Target, GatB/YqeY from Candidatus Saccharibacteria: MSALKERIASEMKAALLSGNRFRGDVLRNLKAAILNEEVSLGKREDGLDDAEIEKVVAREVKKRVESADLYRKNDRAELAEPEEQEAEILREFLPEQLSEAEIVAIVEDVVASMDDVSMQKMGQVIGAVKQKVGNAADGALIAKIVKEKLTK

Starting design, a 70-residue minibinder: DDDDYDDDEDYSEEERYLREILRIAERNLERAERFRREFGDNDDPEDQEAVARLFRYYARQYRAVAAELQ

Predicted starting complex, target first:
């Protein structure tokens, strides 16, 4: 079992035993999403590694953020708040997120290492940045920063 | 006395586990369906797209586990 999967299971049990049902239920849902991915990829016997689990966590965070945004956009802040709280709990299992400034620095480094960088190479730049940062930055934020850098 | 019937005897350990995952996936899909009812018909195509992404994501999760239980 990966270290991250073991940590998630352990923290789920701790939350339920301490009576923190909200946190416990969020982590139970996350555990189910991880196992679902194992089924989908045919990896039930081997299990997912930490990087694969981080991708599941990132997707689950994104779904809570999308739900919260829908509620807030439609003036339902009271329903958005639990979704945002779930997202924050899930973020505990992602690597420490890079600041926008840190991502800009990495984008600049990638661009400096490439010859004749232009908007036609935007995808190549994004891919190189994603490979460097893994799950420590949101792909949409990376794409935004790269686009801004290449259009100035 | 009748409280000692154990449904676990009808399922393997693996099948019980998959059924728990399926139950969670059903609840998530119900959440997505509530979004569709509330926001799916508004005039904002970005909202309609977000609802569709949520539904498709949770529907895929449900189907993957349901197929494994066949």
């Amino acid at each position: 079992m990966s270290a991250l999967k073991e940590r998630i299971a352990s923290e789920m049990k701790a939350a339920l035993l301490s009576g923190n049902r909200f946190r416990g239920d969020v982590l139970r849902n996350l555990k189910a999403a991880i196992l679902n991915e194992e089924v989908s990829l045919g990896k039930r016997e081997d299990g997912l590694d930490d990087a694969e689990i981080e991708k599941v966590v990132a997707r689950e965070v994104k779904k809570r953020v999308e739900s919260a945004d829908l509620y807030r956009k439609n003036d339902r802040a009271e329903l958005a708040e639990p979704e945002e709280q779930e997202a924050e709990i899930l973020r505990e299992f992602l690597p420490e997120q890079l600041s926008e400034a840190e991502i800009v620095a990495i984008v600049e480094d990638v661009v400096a290492s490439m010859d004749d960088v232009s908007m036609q190479k935007m995808g190549q730049v994004i891919g190189a940045v994603k490979q460097k940062v893994g799950n420590a930055a949101d792909g949409a934020l990376i794409a935004k920063i790269v686009k801004e850098k290449l259009t100035k | 006395d009748d409280d000692d019937y154990d449904d676990d005897e009808d399922y393997s350990e693996e099948e019980r586990y998959l059924r728990e995952i399926l139950r969670i996936a059903e609840r998530n899909l119900e959440r997505a369906e509530r979004f569709r009812r509330e926001f799916g018909d508004n005039d904002d195509p970005e909202d309609q797209e977000a609802v569709a992404r949520l539904f498709r994501y949770y529907a895929r999760q449900y189907r993957a586990v349901a197929a494994e239980l066949q």

The binder's two helices lie across a mostly helical site. One end includes the target's R28, A32, L35, N36, V39 and loop residue R44; the other runs from its R59 and E60 to L70, Y71, K73 and N74. All structures and binding effects here are computed predictions, not measurements. Substitutions are always in the binder, and each design is built on and compared with the best design so far.

I'm worried F39Y/A50I might wreck binding. Should I be?

Prediction: Yes, binding worsens greatly, so the starting design stays. Y39, in the first helix, keeps the phenylalanine's contacts with the target's L70, Y71 and N74. In the second helix, I50 loses alanine's packing on L70 and only grazes E66, while the binder's Q61 loses its hydrogen bond to E60. These modest changes do not readily explain so large a drop.

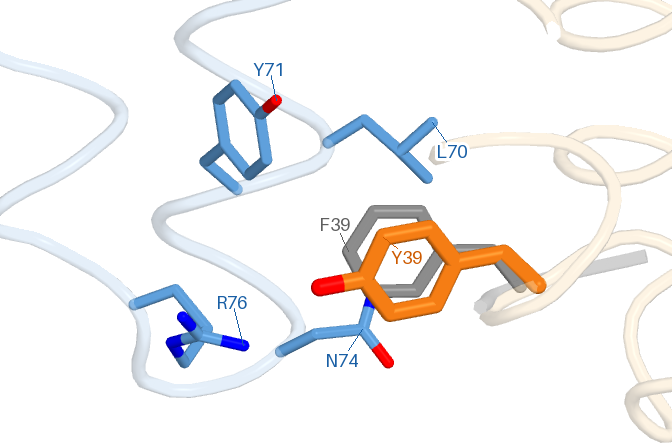
F39Y near the target's L70, Y71, N74 and R76, with the old side chain gray, the new one orange and target residues blue. In every panel, a dashed line is a polar contact in that particular model; a bond that most other predictions lack is treated as absent in the text.

Evaluate F39Y/V51A/V65M: better binder, worse binder, or equivalent?

Prediction: Better binder, and all three substitutions carry forward. V65 hardly reached the target's N36, whereas the longer, flexible methionine packs against L35, N36 and V39. That added burial plausibly drives the gain, though it is not tested alone. Y39 keeps L70 and N74 but leaves Y71, position 51 stays marginal, and the binder's E38 loses its salt bridge to R76.

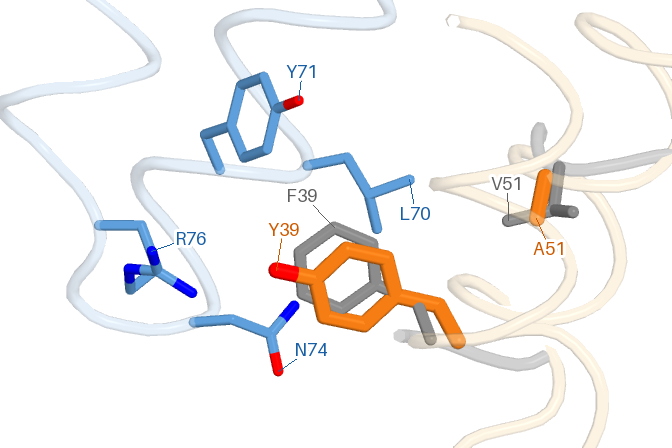
F39Y and V51A with the target's L70, Y71, N74 and R76.

With F35E/D44Y/Y58D, would the binder hold the target more firmly?

Prediction: No, far less firmly, and no reliable bound arrangement emerges. F35 had rested on the target's S67, L70 and Y71, loop residue D44 had paired with K73, and Y58 had hydrogen-bonded to R64. Placing a charge against a largely nonpolar patch while removing a salt bridge could be costly, but the effects cannot be separated.

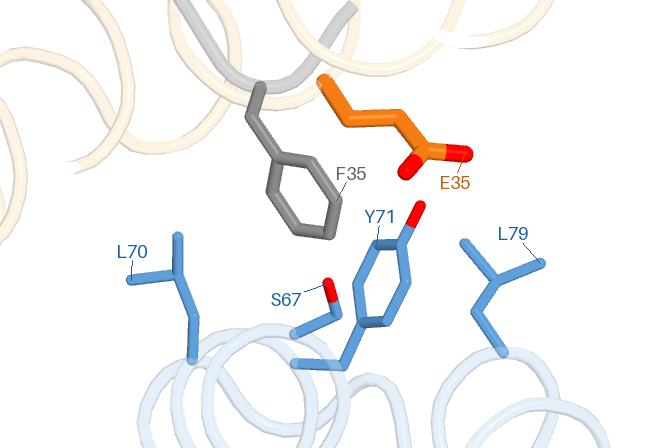
F35E, laid onto the earlier design's pose, with the target's S67, L70, Y71 and L79.

Statement: I24V/E46R/L54H would impair recognition of the target. True?

Prediction: True, severely, leaving the binder's placement uncertain. I24 had packed on the target's R28, N29 and A32, L54 on K63, and E46 had formed a salt bridge with K73. Arginine might repel that lysine, while the shorter valine and more polar histidine might weaken packing.

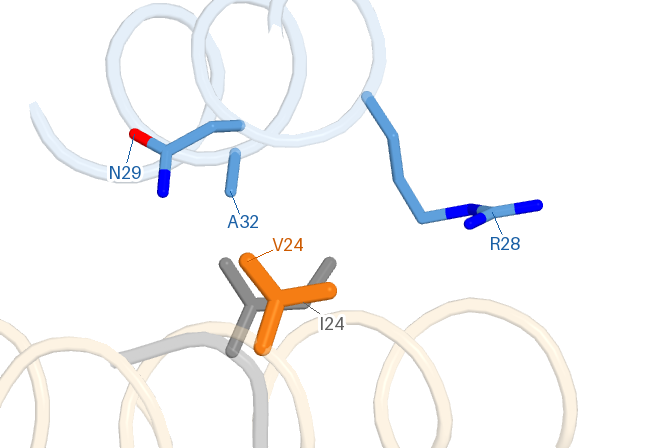
I24V with the target's R28, N29 and A32.

Is the effect of Y17E/I21A on affinity enhancing, neutral, or detrimental?

Prediction: Enhancing, and both substitutions join the best design so far. These first-helix positions give up their packing on the target's L35: E17 only skims K31 and L35, and A21 retains just A32. The binder's E20 now packs on R28. Less bulk may let the helix settle more comfortably, although the contacts alone do not establish why.

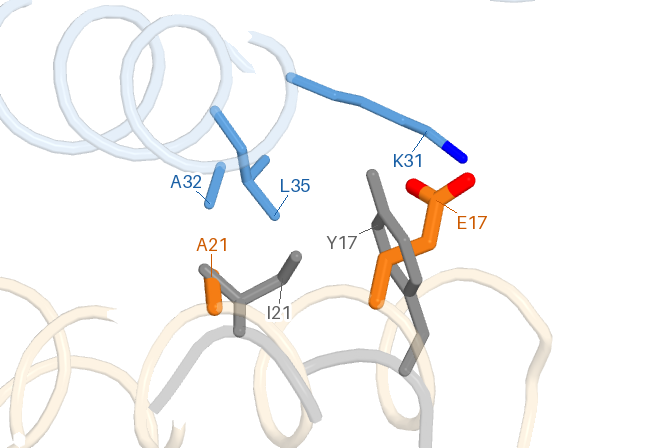
I21A and Y17E with the target's K31, A32 and L35.

Does F35I/E49A strengthen binding?

Prediction: No, binding stays about the same, and the pair is not kept. Isoleucine holds the target's Y71 but loses the ring's contacts with S67 and L70. Position 49 has no lasting contact either way. Perhaps in compensation, the binder's Y39 regains Y71 and its E38 pairs with R76 again.

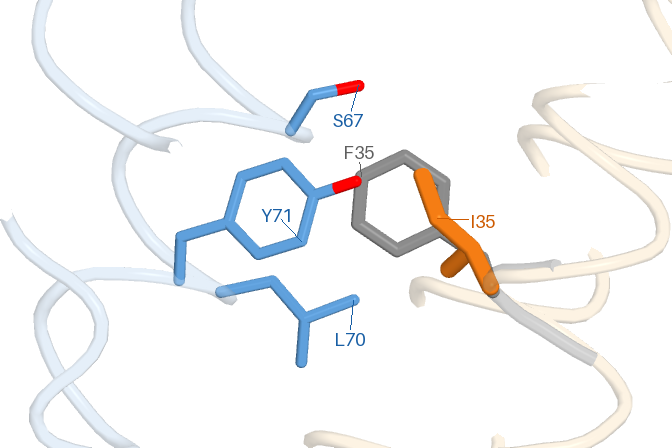
F35I with the target's S67, L70 and Y71.

Should I worry that A50I/A64V might wreck binding?

Prediction: No, it seems to leave binding alone, and the best design so far stands. Both alanines were at the fringe of contact. I50 now packs on the target's E66 and L70, and V64 on N36, V39 and S40. The binder's E38 also pairs with R76, and its R60 hydrogen-bonds to S40. More contact evidently need not improve the prediction, and A50I is not always harmful.

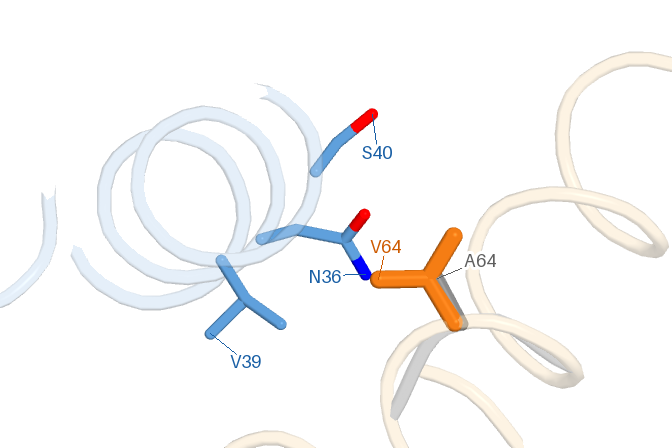
A64V with the target's N36, V39 and S40.

Evaluate E14R/D47T: better, worse, or equivalent?

Prediction: Worse binder, so neither is adopted. R14 replaces a salt bridge to the target's R44 with a nearby like charge. D47, early in the second helix, had packed on L70 and K73, paired with K73 and hydrogen-bonded to N74; uncharged threonine keeps only L70. The binder's A50 gains L70, but Y39 loses it and M65 leaves L35. Either lost charge pair could matter.

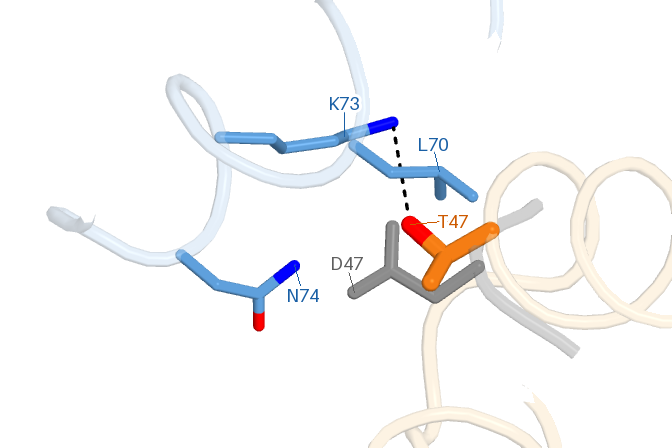
D47T with the target's L70, K73 and N74.

Would E14R/E68A give a firmer hold on the target?

Prediction: No, about as firm as before, and it is set aside. Both glutamates lose their salt bridges to the target's R44, and A68 barely reaches V39, where E68 had packed. However, R14 packs on R44 and makes a backbone hydrogen bond with it despite their like charges, and the binder's E17 takes up a salt bridge there. E14R can thus be tolerated, which points toward D47T in the previous design.

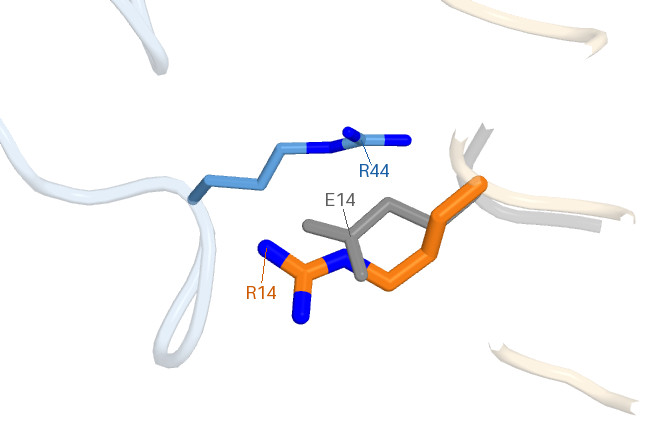
E14R with the target's R44.

Statement: E14R/R23Q/D47T would impair recognition. True?

Prediction: True, recognition suffers, and the best design so far is unchanged. R14 trades the target's R44 for a salt bridge with its E45, and position 23 makes no stable contact before or after. T47 again lacks aspartate's links to K73 and N74. Their loss is the likeliest shared cause, though D47T never appears without E14R.

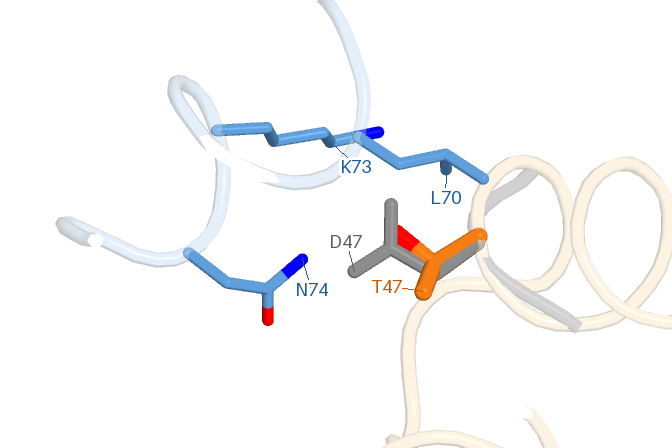
D47T with the target's L70, K73 and N74.

Classify the effect of F35W/Y58A on affinity: enhancing, neutral, or detrimental?

Prediction: Neutral, so it is not carried forward. Tryptophan covers the target's S67, L70 and Y71 as phenylalanine did, and adds a hydrogen bond to Y71. Y58 by now only brushes E60, K63 and R64, so losing those contacts with alanine may cost little. Elsewhere, the binder's D47 stops packing on K73 and Q61 loses its bond to E60.

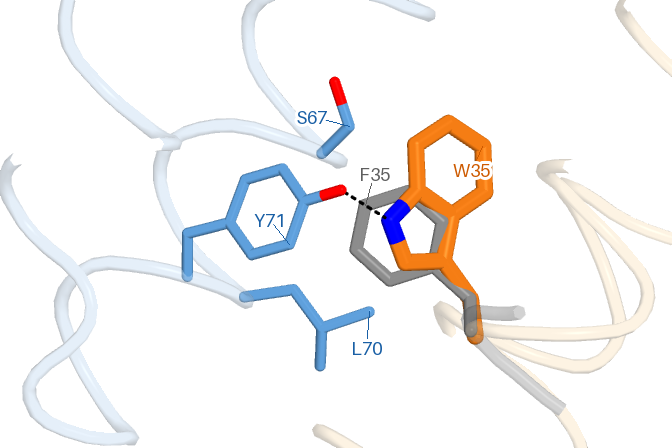
F35W with the target's S67, L70 and Y71.

Does F35N/Y58F strengthen binding?

Prediction: No, binding is much the same, and the pair is left behind. N35 gives up the target's S67 and L70 but packs on Y71 and hydrogen-bonds to it. F58 settles against K63, while the binder's Y39 gains Y71 and L54 gains E66. Position 35 apparently accepts a small, neutral polar side chain, at least in this company.

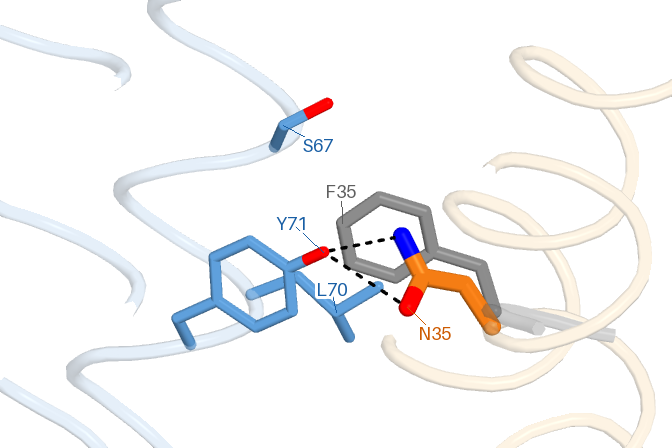
F35N with the target's S67, L70 and Y71.

I'm worried F35W/E68A might wreck binding. Should I be?

Prediction: No, binding is essentially unchanged, and neither is kept. W35 again adds a hydrogen bond to the target's Y71 while preserving the packing. A68 loses R44 and most of its contact with V39. A gain might offset a loss, but each substitution is also tolerated with another partner, suggesting both effects are small.

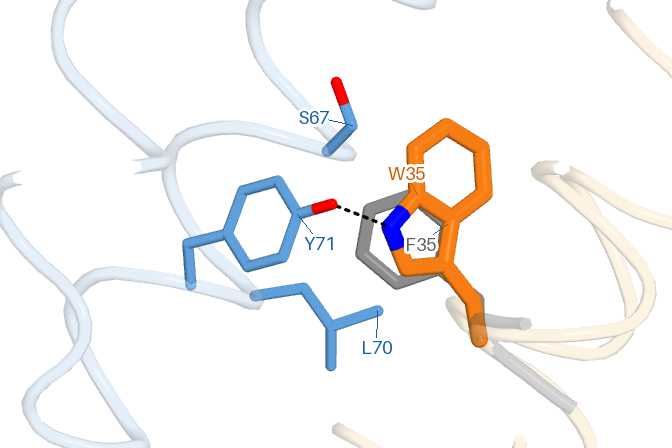
F35W with the target's S67, L70 and Y71.

Evaluate Y39M/E46Y/Y57Q: better binder, worse binder, or equivalent?

Prediction: Worse binder, so the best design so far remains. M39 keeps the target's L70 and N74 and adds Y71, but Y46 forfeits the salt bridge to K73. Y57 had lain across R59, E60 and K63 and hydrogen-bonded to E60; glutamine retains only K63. The binder's Q61 loses its bond to E60 too. These losses probably outweigh new salt bridges from the binder's R31 to E86 and E38 to R76.

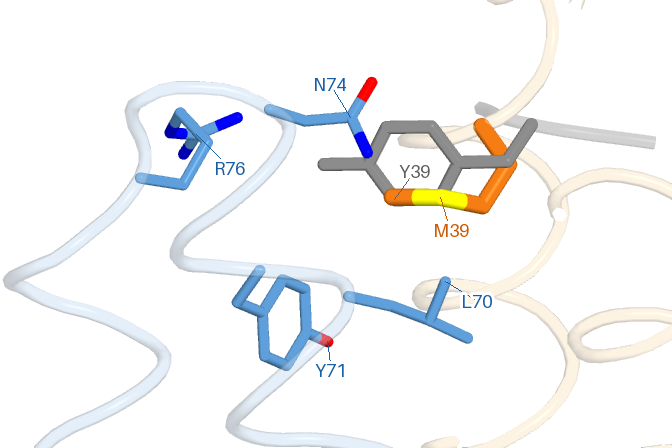
Y39M with the target's L70, Y71, N74 and R76.

With E14L/E68Y, would the binder hold on more firmly?

Prediction: No, about as firmly, and the pair is not adopted. Both salt bridges to the target's R44 disappear, yet both new side chains still pack on it. Y68 also hydrogen-bonds to R44 and keeps V39. The binder's L18 leaves R44 and M65 leaves L35. Packing and hydrogen bonding seem able to replace charge pairing at this loop.

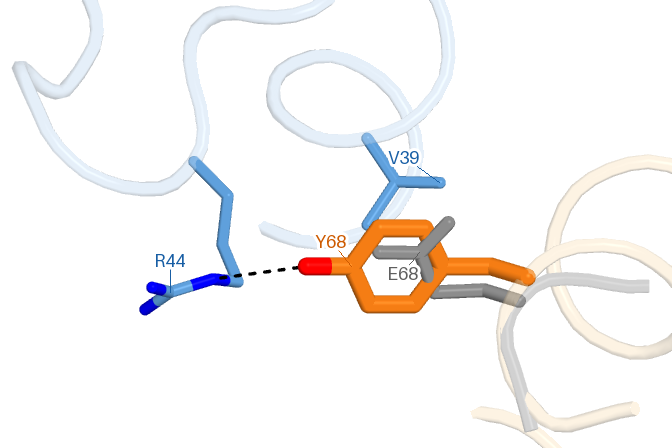
E68Y with the target's V39 and R44.

Statement: E17L/Y58L would impair recognition of the target. True?

Prediction: True, drastically, with no dependable model of the complex. E17 had only lightly touched the target's K31 and L35, and Y58 its E60, K63 and R64. Such slight contacts do not explain the result, especially as position 58 tolerates alanine and phenylalanine in other designs.

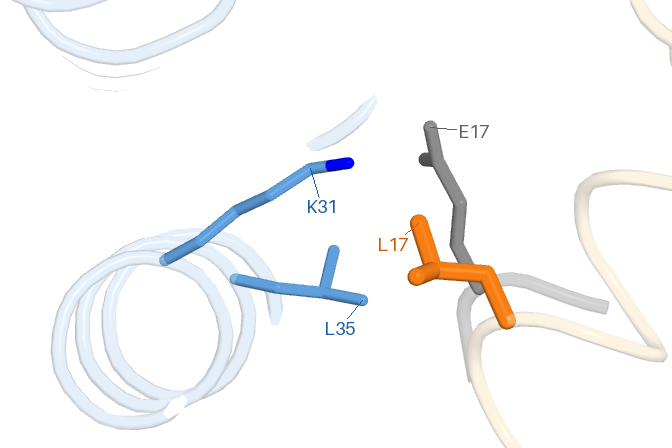
E17L, laid onto the earlier design's pose, with the target's K31 and L35.

The best design overall carries Y17E/I21A/F39Y/V51A/V65M. It is predicted to bind far better than the start, with a confidently modelled interface.

Final sequence: DDDDYDDDEDYSEEERELREALRIAERNLERAERFRREYGDNDDPEDQEAAARLFRYYARQYRAMAAELQ

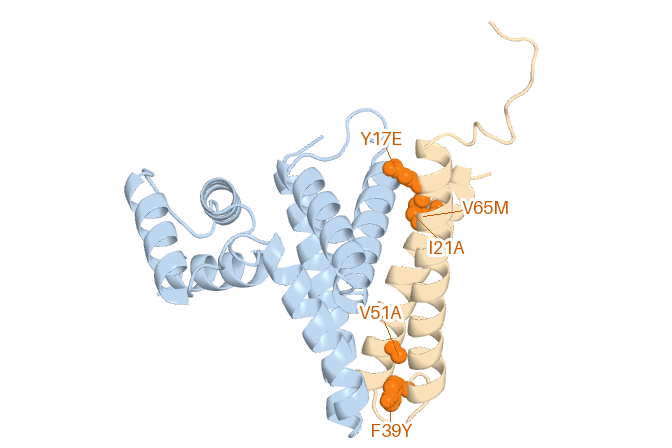
The final complex, with the target pale blue, the binder pale orange and side chains that differ from the start as orange spheres.

What does this target want from a binder?

The predictions favor acidic side chains at binder positions 44, 46 and 47, facing the target's K73, with D47 also bonding to N74. They favor methionine at 65 against L35, N36 and V39, and glutamate at 17 together with alanine at 21. The modelled interface also rests on nonpolar I24 against A32 and L54 against K63, on Y57 across R59, E60 and K63, and on hydrogen bonds from the binder's N28 to N29 and Q61 to N36 and E60.

There is more freedom at binder position 35, where varied uncharged side chains maintain contact with the target's Y71, and at 14 and 68, where salt bridges to R44 appear optional. Extra bulk at 50 and 64 brings no predicted gain.

The predictions argue against removing the acids around K73, replacing the ring at 57, putting a negative charge at 35 or 58, or pairing leucines at 17 and 58. Because substitutions always come in groups, these preferences are inferences from combinations.